# Editing a minibinder against an acyl carrier protein

The starting design is a 91-residue minibinder that lays its second and third helices against an acyl carrier protein from Methylophilaceae.

Target sequence: MDTFETLRDIIVDKFEKDPATITPDATFETLEIDSLDTFDIIFAAEEKFGIKVPNEQVDIKTVQDVVNLLDKLRAEQGKA

Starting design: GLDEFVARQERAIAEFRPIAERLGDDDLRFEYDKFAYFNNFAKDLLLGLRAAGAVSEARLQTLLDKMIRLAQLLPNRVQRAIREAEERAAN

This is the structural model for those sequences.
């Protein structure tokens, strides 16, 4: 299960974004995705990947930041 | 409104906390901590924005609607985790 493609699908489905705008460099600010929305994304990712995401995710600015976080957690928790 | 929603979530946290402490189950503790963390984050965000007058009433309502939607997810996760922790303790 590809992390970026899964994350993009989550964002598109939940927020009705054009898939073409969901690029690694895209910022959540530019996508108009606020702090509450990022919790929604994280909760969906926990469910999809079967992982536990620690609460304090203060350096999440871009789509790639989330991909990197999820990739790390999937590897650490044996869910890659 | 916002104040009533916050009060309801705080009551749910208070109900879950002693159960999570009593059972000592790591998975339950994780779900409880996530629920408590989210509620504190969302409360501080929404009350802070309202107090500062930083956003319109319509924007506050949009954010509250998001918070309400998310609140349906986390208490259910905690209750499931409680059930699973009780089953583990019994077996």
């Amino acid at each position: 299960m590809d992390t970026f493609e899964t994350l993009r699908d989550i964002i598109v489905d939940k927020f009705e974004k054009d898939p073409a705008t969901i690029t690694p460099d895209a910022t959540f600010e530019t996508l108009e995705i606020d702090s509450l929305d990022t919790f929604d994304i994280i909760f969906a990712a926990e469910e999809k990947f079967g992982i536990k995401v620690p609460n304090e995710q203060v350096d999440i600015k871009t789509v790639q930041d989330v991909v990197n976080l999820l990739d790390k957690l999937r590897a650490e928790q044996g869910k890659a | 409104g916002l104040d009533e929603f916050v009060a309801r979530q705080e009551r749910a946290i208070a109900e879950f906390r002693p159960i999570a402490e009593r059972l000592g189950d790591d998975d339950l503790r994780f779900e409880y901590d996530k629920f408590a963390y989210f509620n504190n984050f969302a409360k501080d965000l929404l009350l802070g924005l309202r107090a500062a007058g930083a956003v319109s009433e319509a924007r506050l309502q949009t954010l509250l609607d998001k918070m309400i939607r998310l609140a349906q997810l986390l208490p259910n996760r905690v209750q499931r985790a409680i059930r699973e922790a009780e089953e583990r303790a019994a077996n």

On binder helix 2, Y37, F38 and F41 cover a hydrophobic patch formed by target L36, F39 and F43. Helix 3 adds leucines and pairs R59, K66, R69 and R77 with surrounding target acids. All structures and effects here come from computational prediction, with nothing measured in a laboratory.

Each variant edits the best binder so far, called the reference, and is compared with it.

## K66→Y

The predicted effect of K66→Y is strongly negative. In the reference, this lysine forms salt bridges with target D34 and D37. The variant cannot be placed reliably on the target, plausibly because a bulky, neutral ring cannot balance the two acids.

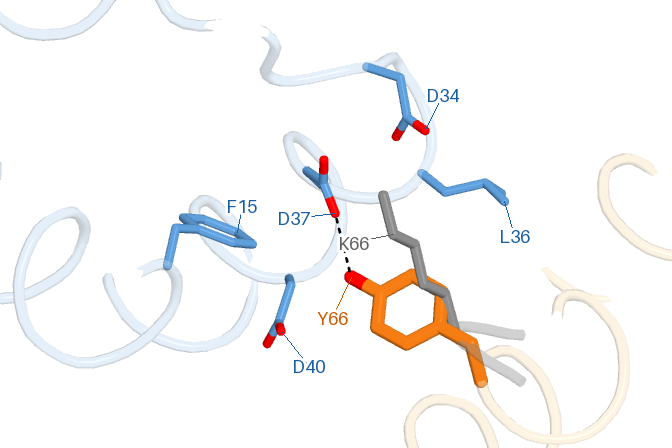
K66→Y near target D34 and D37, with the old side chain gray, the new one orange and target residues blue. Here and below, any dashes link polar atoms that lie close in one sampled model; the discussion ignores those that don't recur across predictions.

## T62→V

T62→V has a positive predicted effect, and the variant becomes the reference. Neither side chain at this helix 3 position makes lasting contact with the target, although binder F30 now also rests against target E46. Exchanging a hydroxyl for a methyl group may adjust the binder's internal packing.

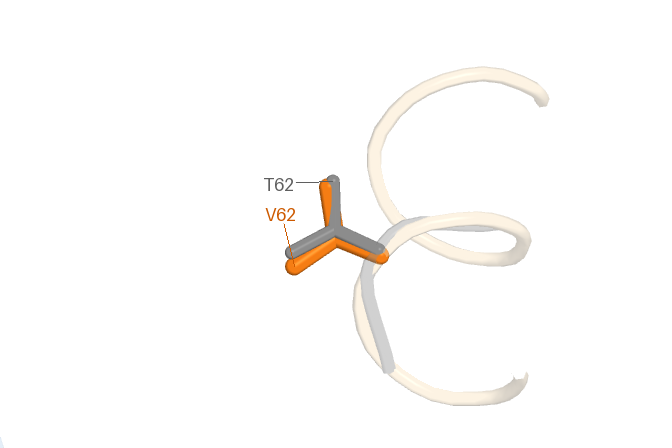
T62→V, with no target residue near enough to draw.

## F30→N + Y37→K + F41→V + K66→N

Together, F30→N + Y37→K + F41→V + K66→N give a strongly negative predicted effect. In the reference, the three helix 2 rings span the site: F30 meets target E46, K52 and V53, Y37 meets target F39, N55 and E56, and F41 meets target S35, L36 and F39. Without these rings and the charge of K66, no dependable arrangement emerges. The individual losses cannot be separated.

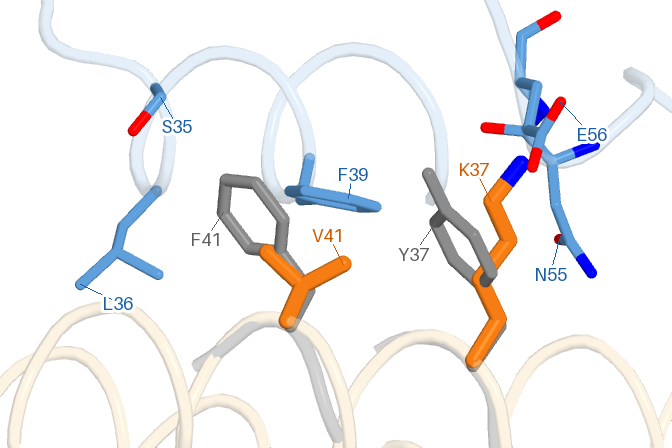
Y37→K and F41→V laid onto the reference pose, near target L36, F39 and N55.

## A54→V + E57→D + M67→W + I68→K

For A54→V + E57→D + M67→W + I68→K, the predicted effect is positive, and all four edits are carried forward. Binder position 54 lies in a loop and the others in helix 3. Only residue 67 reaches the target, grazing its L36 both before and after. Binder F30 loses its contact with target E46, as does binder L70 with target F43, so the contacts leave the gain unexplained.

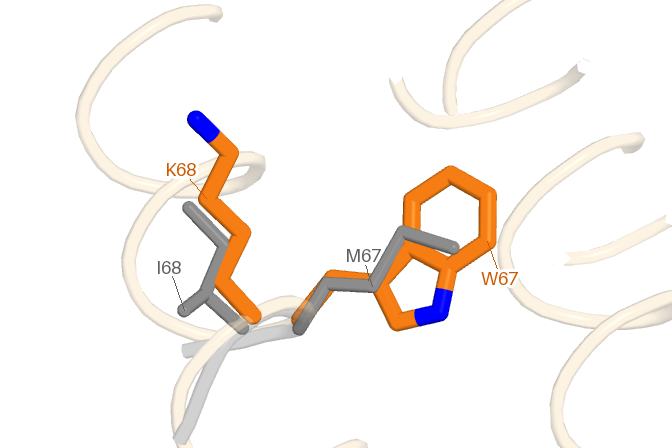
M67→W and I68→K, with no target residue within drawing range.

## P18→K + V62→E + N76→E + R77→K

The prediction for P18→K + V62→E + N76→E + R77→K is negative. Binder position 18 in helix 1 and positions 62 and 76 in helix 3 have no consistent target partner. K77 keeps the arginine's salt bridge to target E46 and adds one to E47, but binder F30 lets go of target V53, and binder K34 loses its hydrogen bond to target N55. An extra charge pair does not guarantee a better design.

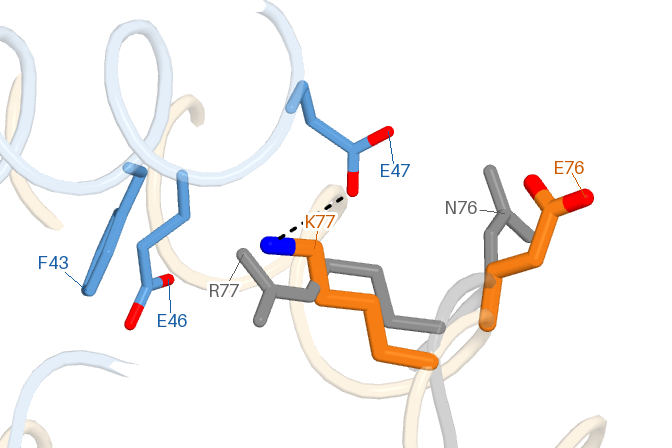
R77→K and N76→E near target F43, E46 and E47.

## F41→Y + L45→V + L74→W + R77→G

A large negative predicted effect follows F41→Y + L45→V + L74→W + R77→G. Y41 keeps the old ring's contacts and adds a hydrogen bond to target S35, while W74 stays against target F43. However, the shorter V45 on helix 2 no longer reaches target L36, and G77 gives up the bridge to target E46. Binder K34 also loses contacts. Glycine may loosen helix 3, though no single edit can be blamed.

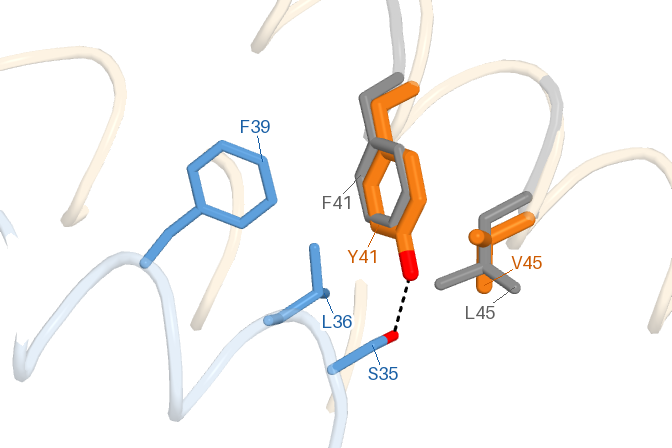
F41→Y and L45→V beside target S35, L36 and F39.

## F30→E + Y37→K + L74→Y + R77→Y

With F30→E + Y37→K + L74→Y + R77→Y, the predicted effect is strongly negative. Charges replace two helix 2 rings that lie against target K52, V53, F39 and N55. On helix 3, tyrosines replace the leucine touching target F43 and the arginine paired with target E46. The binder's placement becomes uncertain, perhaps because packing and charge pairing are disturbed together.

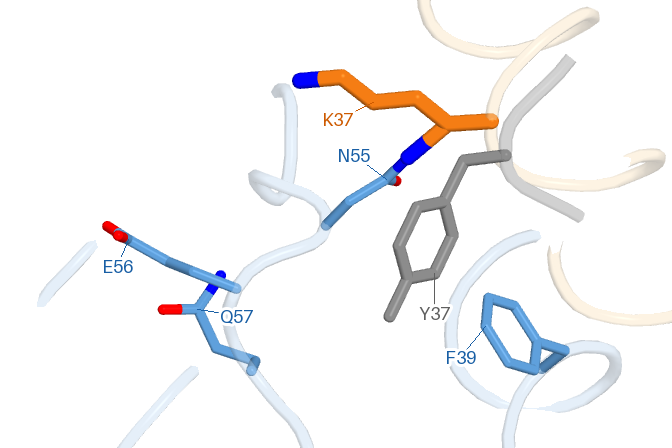
Y37→K near target F39, N55, E56 and Q57.

## D33→E

D33→E is essentially neutral in the prediction, so the reference keeps aspartate. Either residue at this helix 2 position makes a backbone hydrogen bond to target N55, which probably explains why the extra side-chain length matters little.

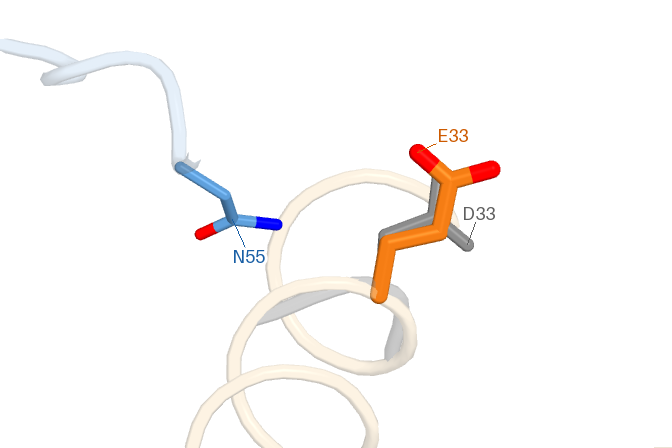
D33→E beside target N55.

## R77→L

The predicted effect of R77→L is negative. Leucine cannot form the salt bridge to target E46 and finds no other steady partner. Binder F30 and K34 also lose their contacts with target V53, although binder Y37 gains one with target E56. The arginine may help hold this end of the interface in place.

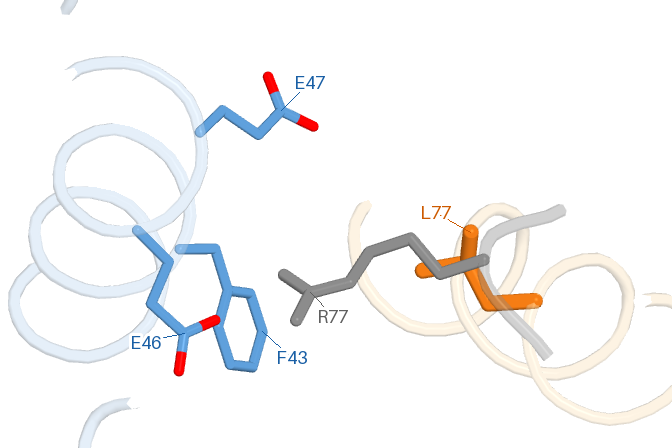
R77→L near target F43, E46 and E47.

## L70→F

L70→F carries a negative predicted effect. This helix 3 leucine touches target L36 and D40, whereas phenylalanine touches target F39, D40 and F43. Aromatic neighbours seem a natural match, but the rigid ring may fit less well, or the lost contact with target L36 may matter more.

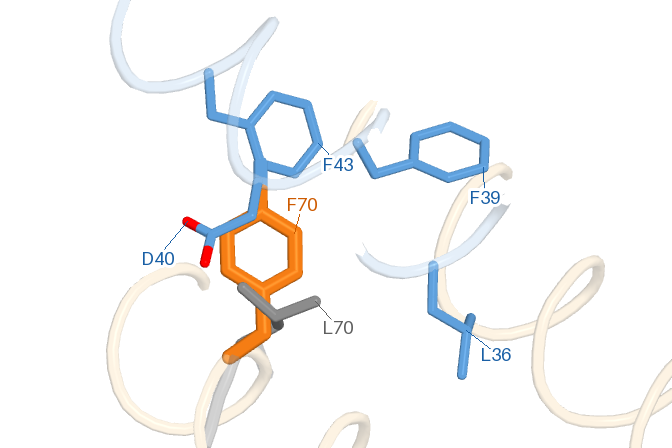
L70→F among target L36, F39, D40 and F43.

## K66→H

For K66→H, the predicted effect is strongly negative. Histidine still lies against target L36 and D37 and hydrogen-bonds to the latter, but the salt bridges to target D34 and D37 disappear. So does the bridge from binder R69 to target D40. A shorter, mostly uncharged side chain seems poorly suited to this acidic cluster.

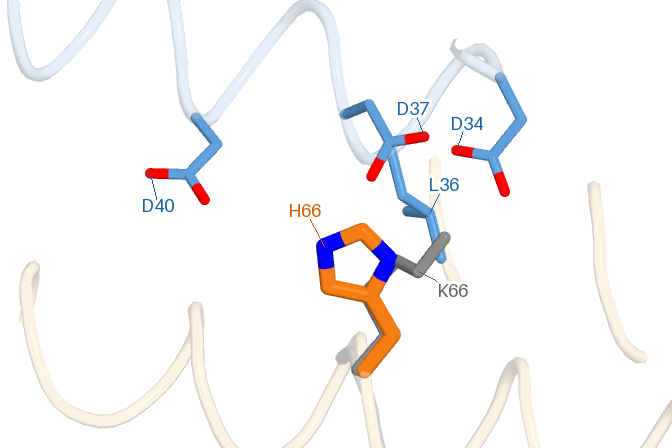
K66→H near target D34, L36, D37 and D40.

## D57→E

D57→E has a roughly neutral predicted effect and is not kept. It restores the starting residue at a helix 3 position where neither acid engages the target. The earlier gain from four edits therefore probably owes little to this position.

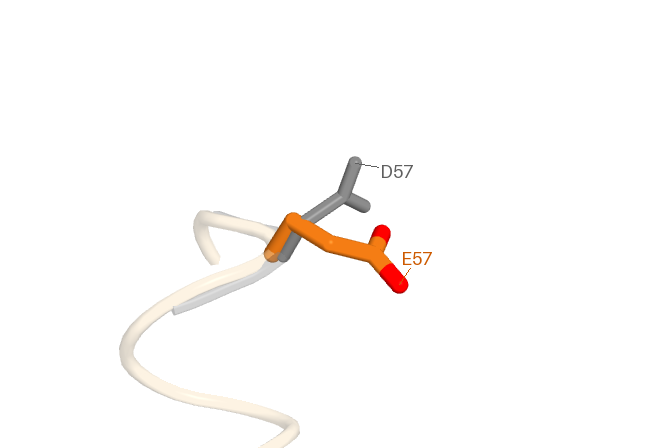
D57→E, with no target residue close enough to show.

## K66→R

The prediction is negative for K66→R. Arginine preserves the salt bridges to target D34 and D37, but binder R59 loses its own bridge to target D34, and binder F41 slips off target L36. Keeping the charge appears to limit the damage, while the larger end group may disturb its neighbours.

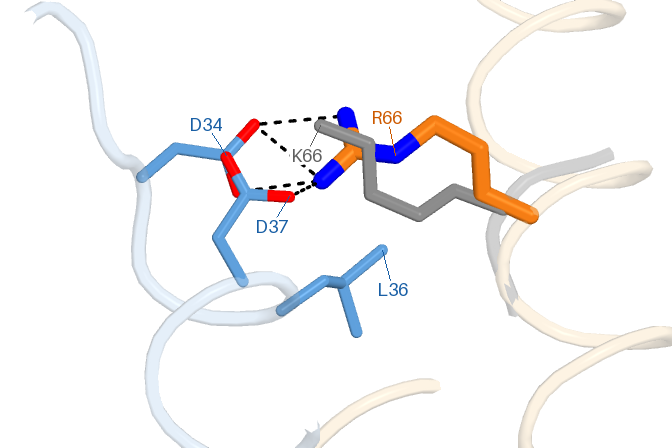
K66→R beside target D34, L36 and D37.

## Y37→R + F38→Y + L70→F + R77→H

Combining Y37→R + F38→Y + L70→F + R77→H produces a large negative predicted effect. R37 leaves target F39 and engages target E46 and the V53 backbone, where binder K34 loses contacts, suggesting competition. Y38 and F70 both lose target L36. The salt bridges from binder positions 77 and 27 to target E46 and K52 also vanish, so the cause may be spread across the site.

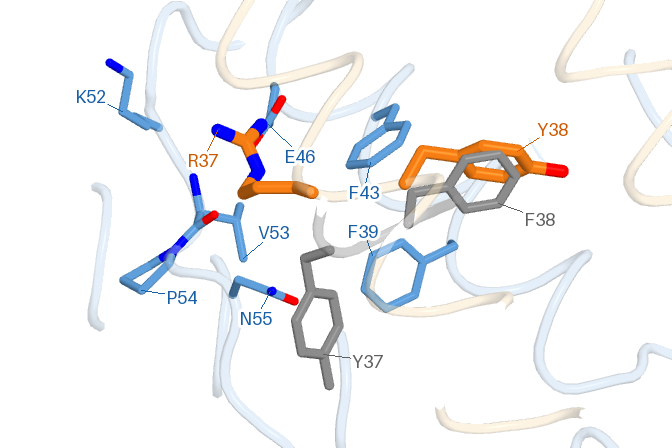
Y37→R and F38→Y near target F39, F43, E46, V53 and N55.

## P75→Y

The predicted effect of P75→Y is strongly positive, making this variant the reference. Neither residue holds a contact with the target. Proline, however, lacks the backbone amide hydrogen that a helix uses for bonding, so replacing it may let helix 3 settle more regularly. In keeping with that idea, binder L70 and L73 now lie against target F43, and binder F30 regains target E46.

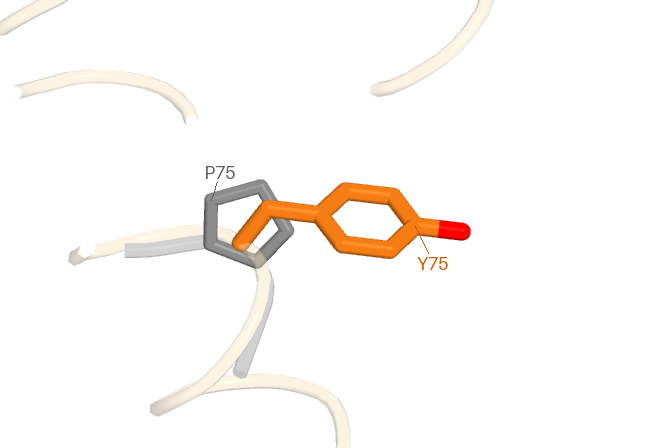
P75→Y, with no target residue near enough to appear.

## K66→M

K66→M has a strongly negative predicted effect. Methionine rests against target L36, D37 and D40 but cannot make lysine's salt bridges, and binder F30 loses target E46. Because methionine resembles lysine in length and flexibility, the missing charge is the likeliest cause.

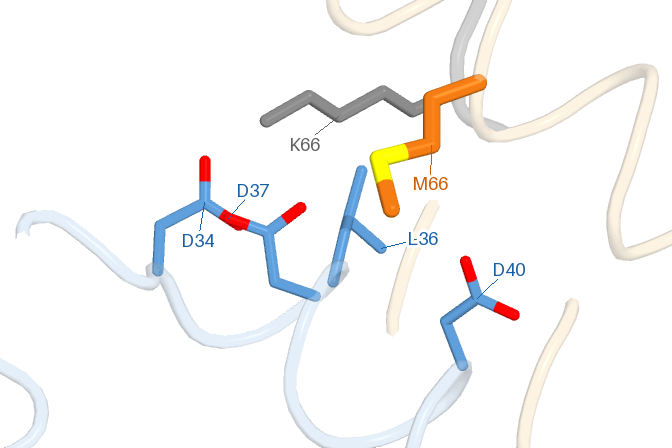
K66→M near target D34, L36, D37 and D40.

## The final design

The best design carries A54→V + E57→D + T62→V + M67→W + I68→K + P75→Y. Their combined predicted effect relative to the start is strongly positive, and the interface is modelled with confidence.

Final sequence: GLDEFVARQERAIAEFRPIAERLGDDDLRFEYDKFAYFNNFAKDLLLGLRAAGVVSDARLQVLLDKWKRLAQLLYNRVQRAIREAEERAAN

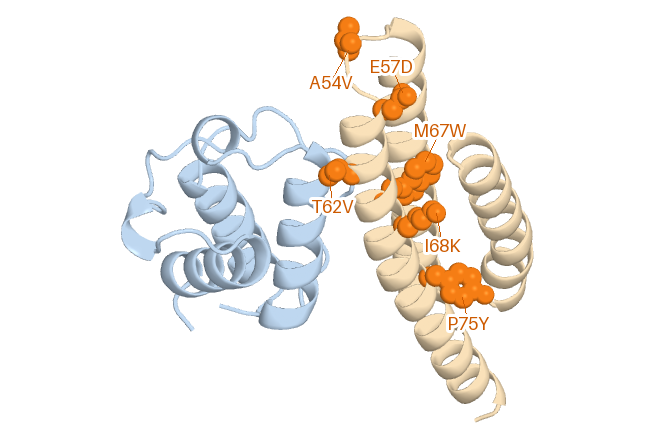
The final complex, with the target pale blue, the binder pale orange and side chains that differ from the start as orange spheres.

## What this target wants

The predictions favor a hydrophobic centre bordered by complementary charges. Binder Y37, F38 and F41, supported by leucines 45, 63, 70, 73 and 74, cover target L36, F39 and F43, while binder F30 lies against target K52 and V53. These rings are only edited in groups, so their individual importance is uncertain.

The clearest preference is for lysine at binder position 66, facing target D34 and D37, with binder R59 alongside. At the other end, binder K34 and R77 pair with target E46, and binder D27 with target K52.

The predictions argue against removing the charge at binder position 66 or 77, enlarging L70 to phenylalanine, or replacing several interface rings with polar residues. Every gain comes from positions with little or no target contact, which favors keeping the contact residues and refining the scaffold behind them, notably by replacing the proline in helix 3.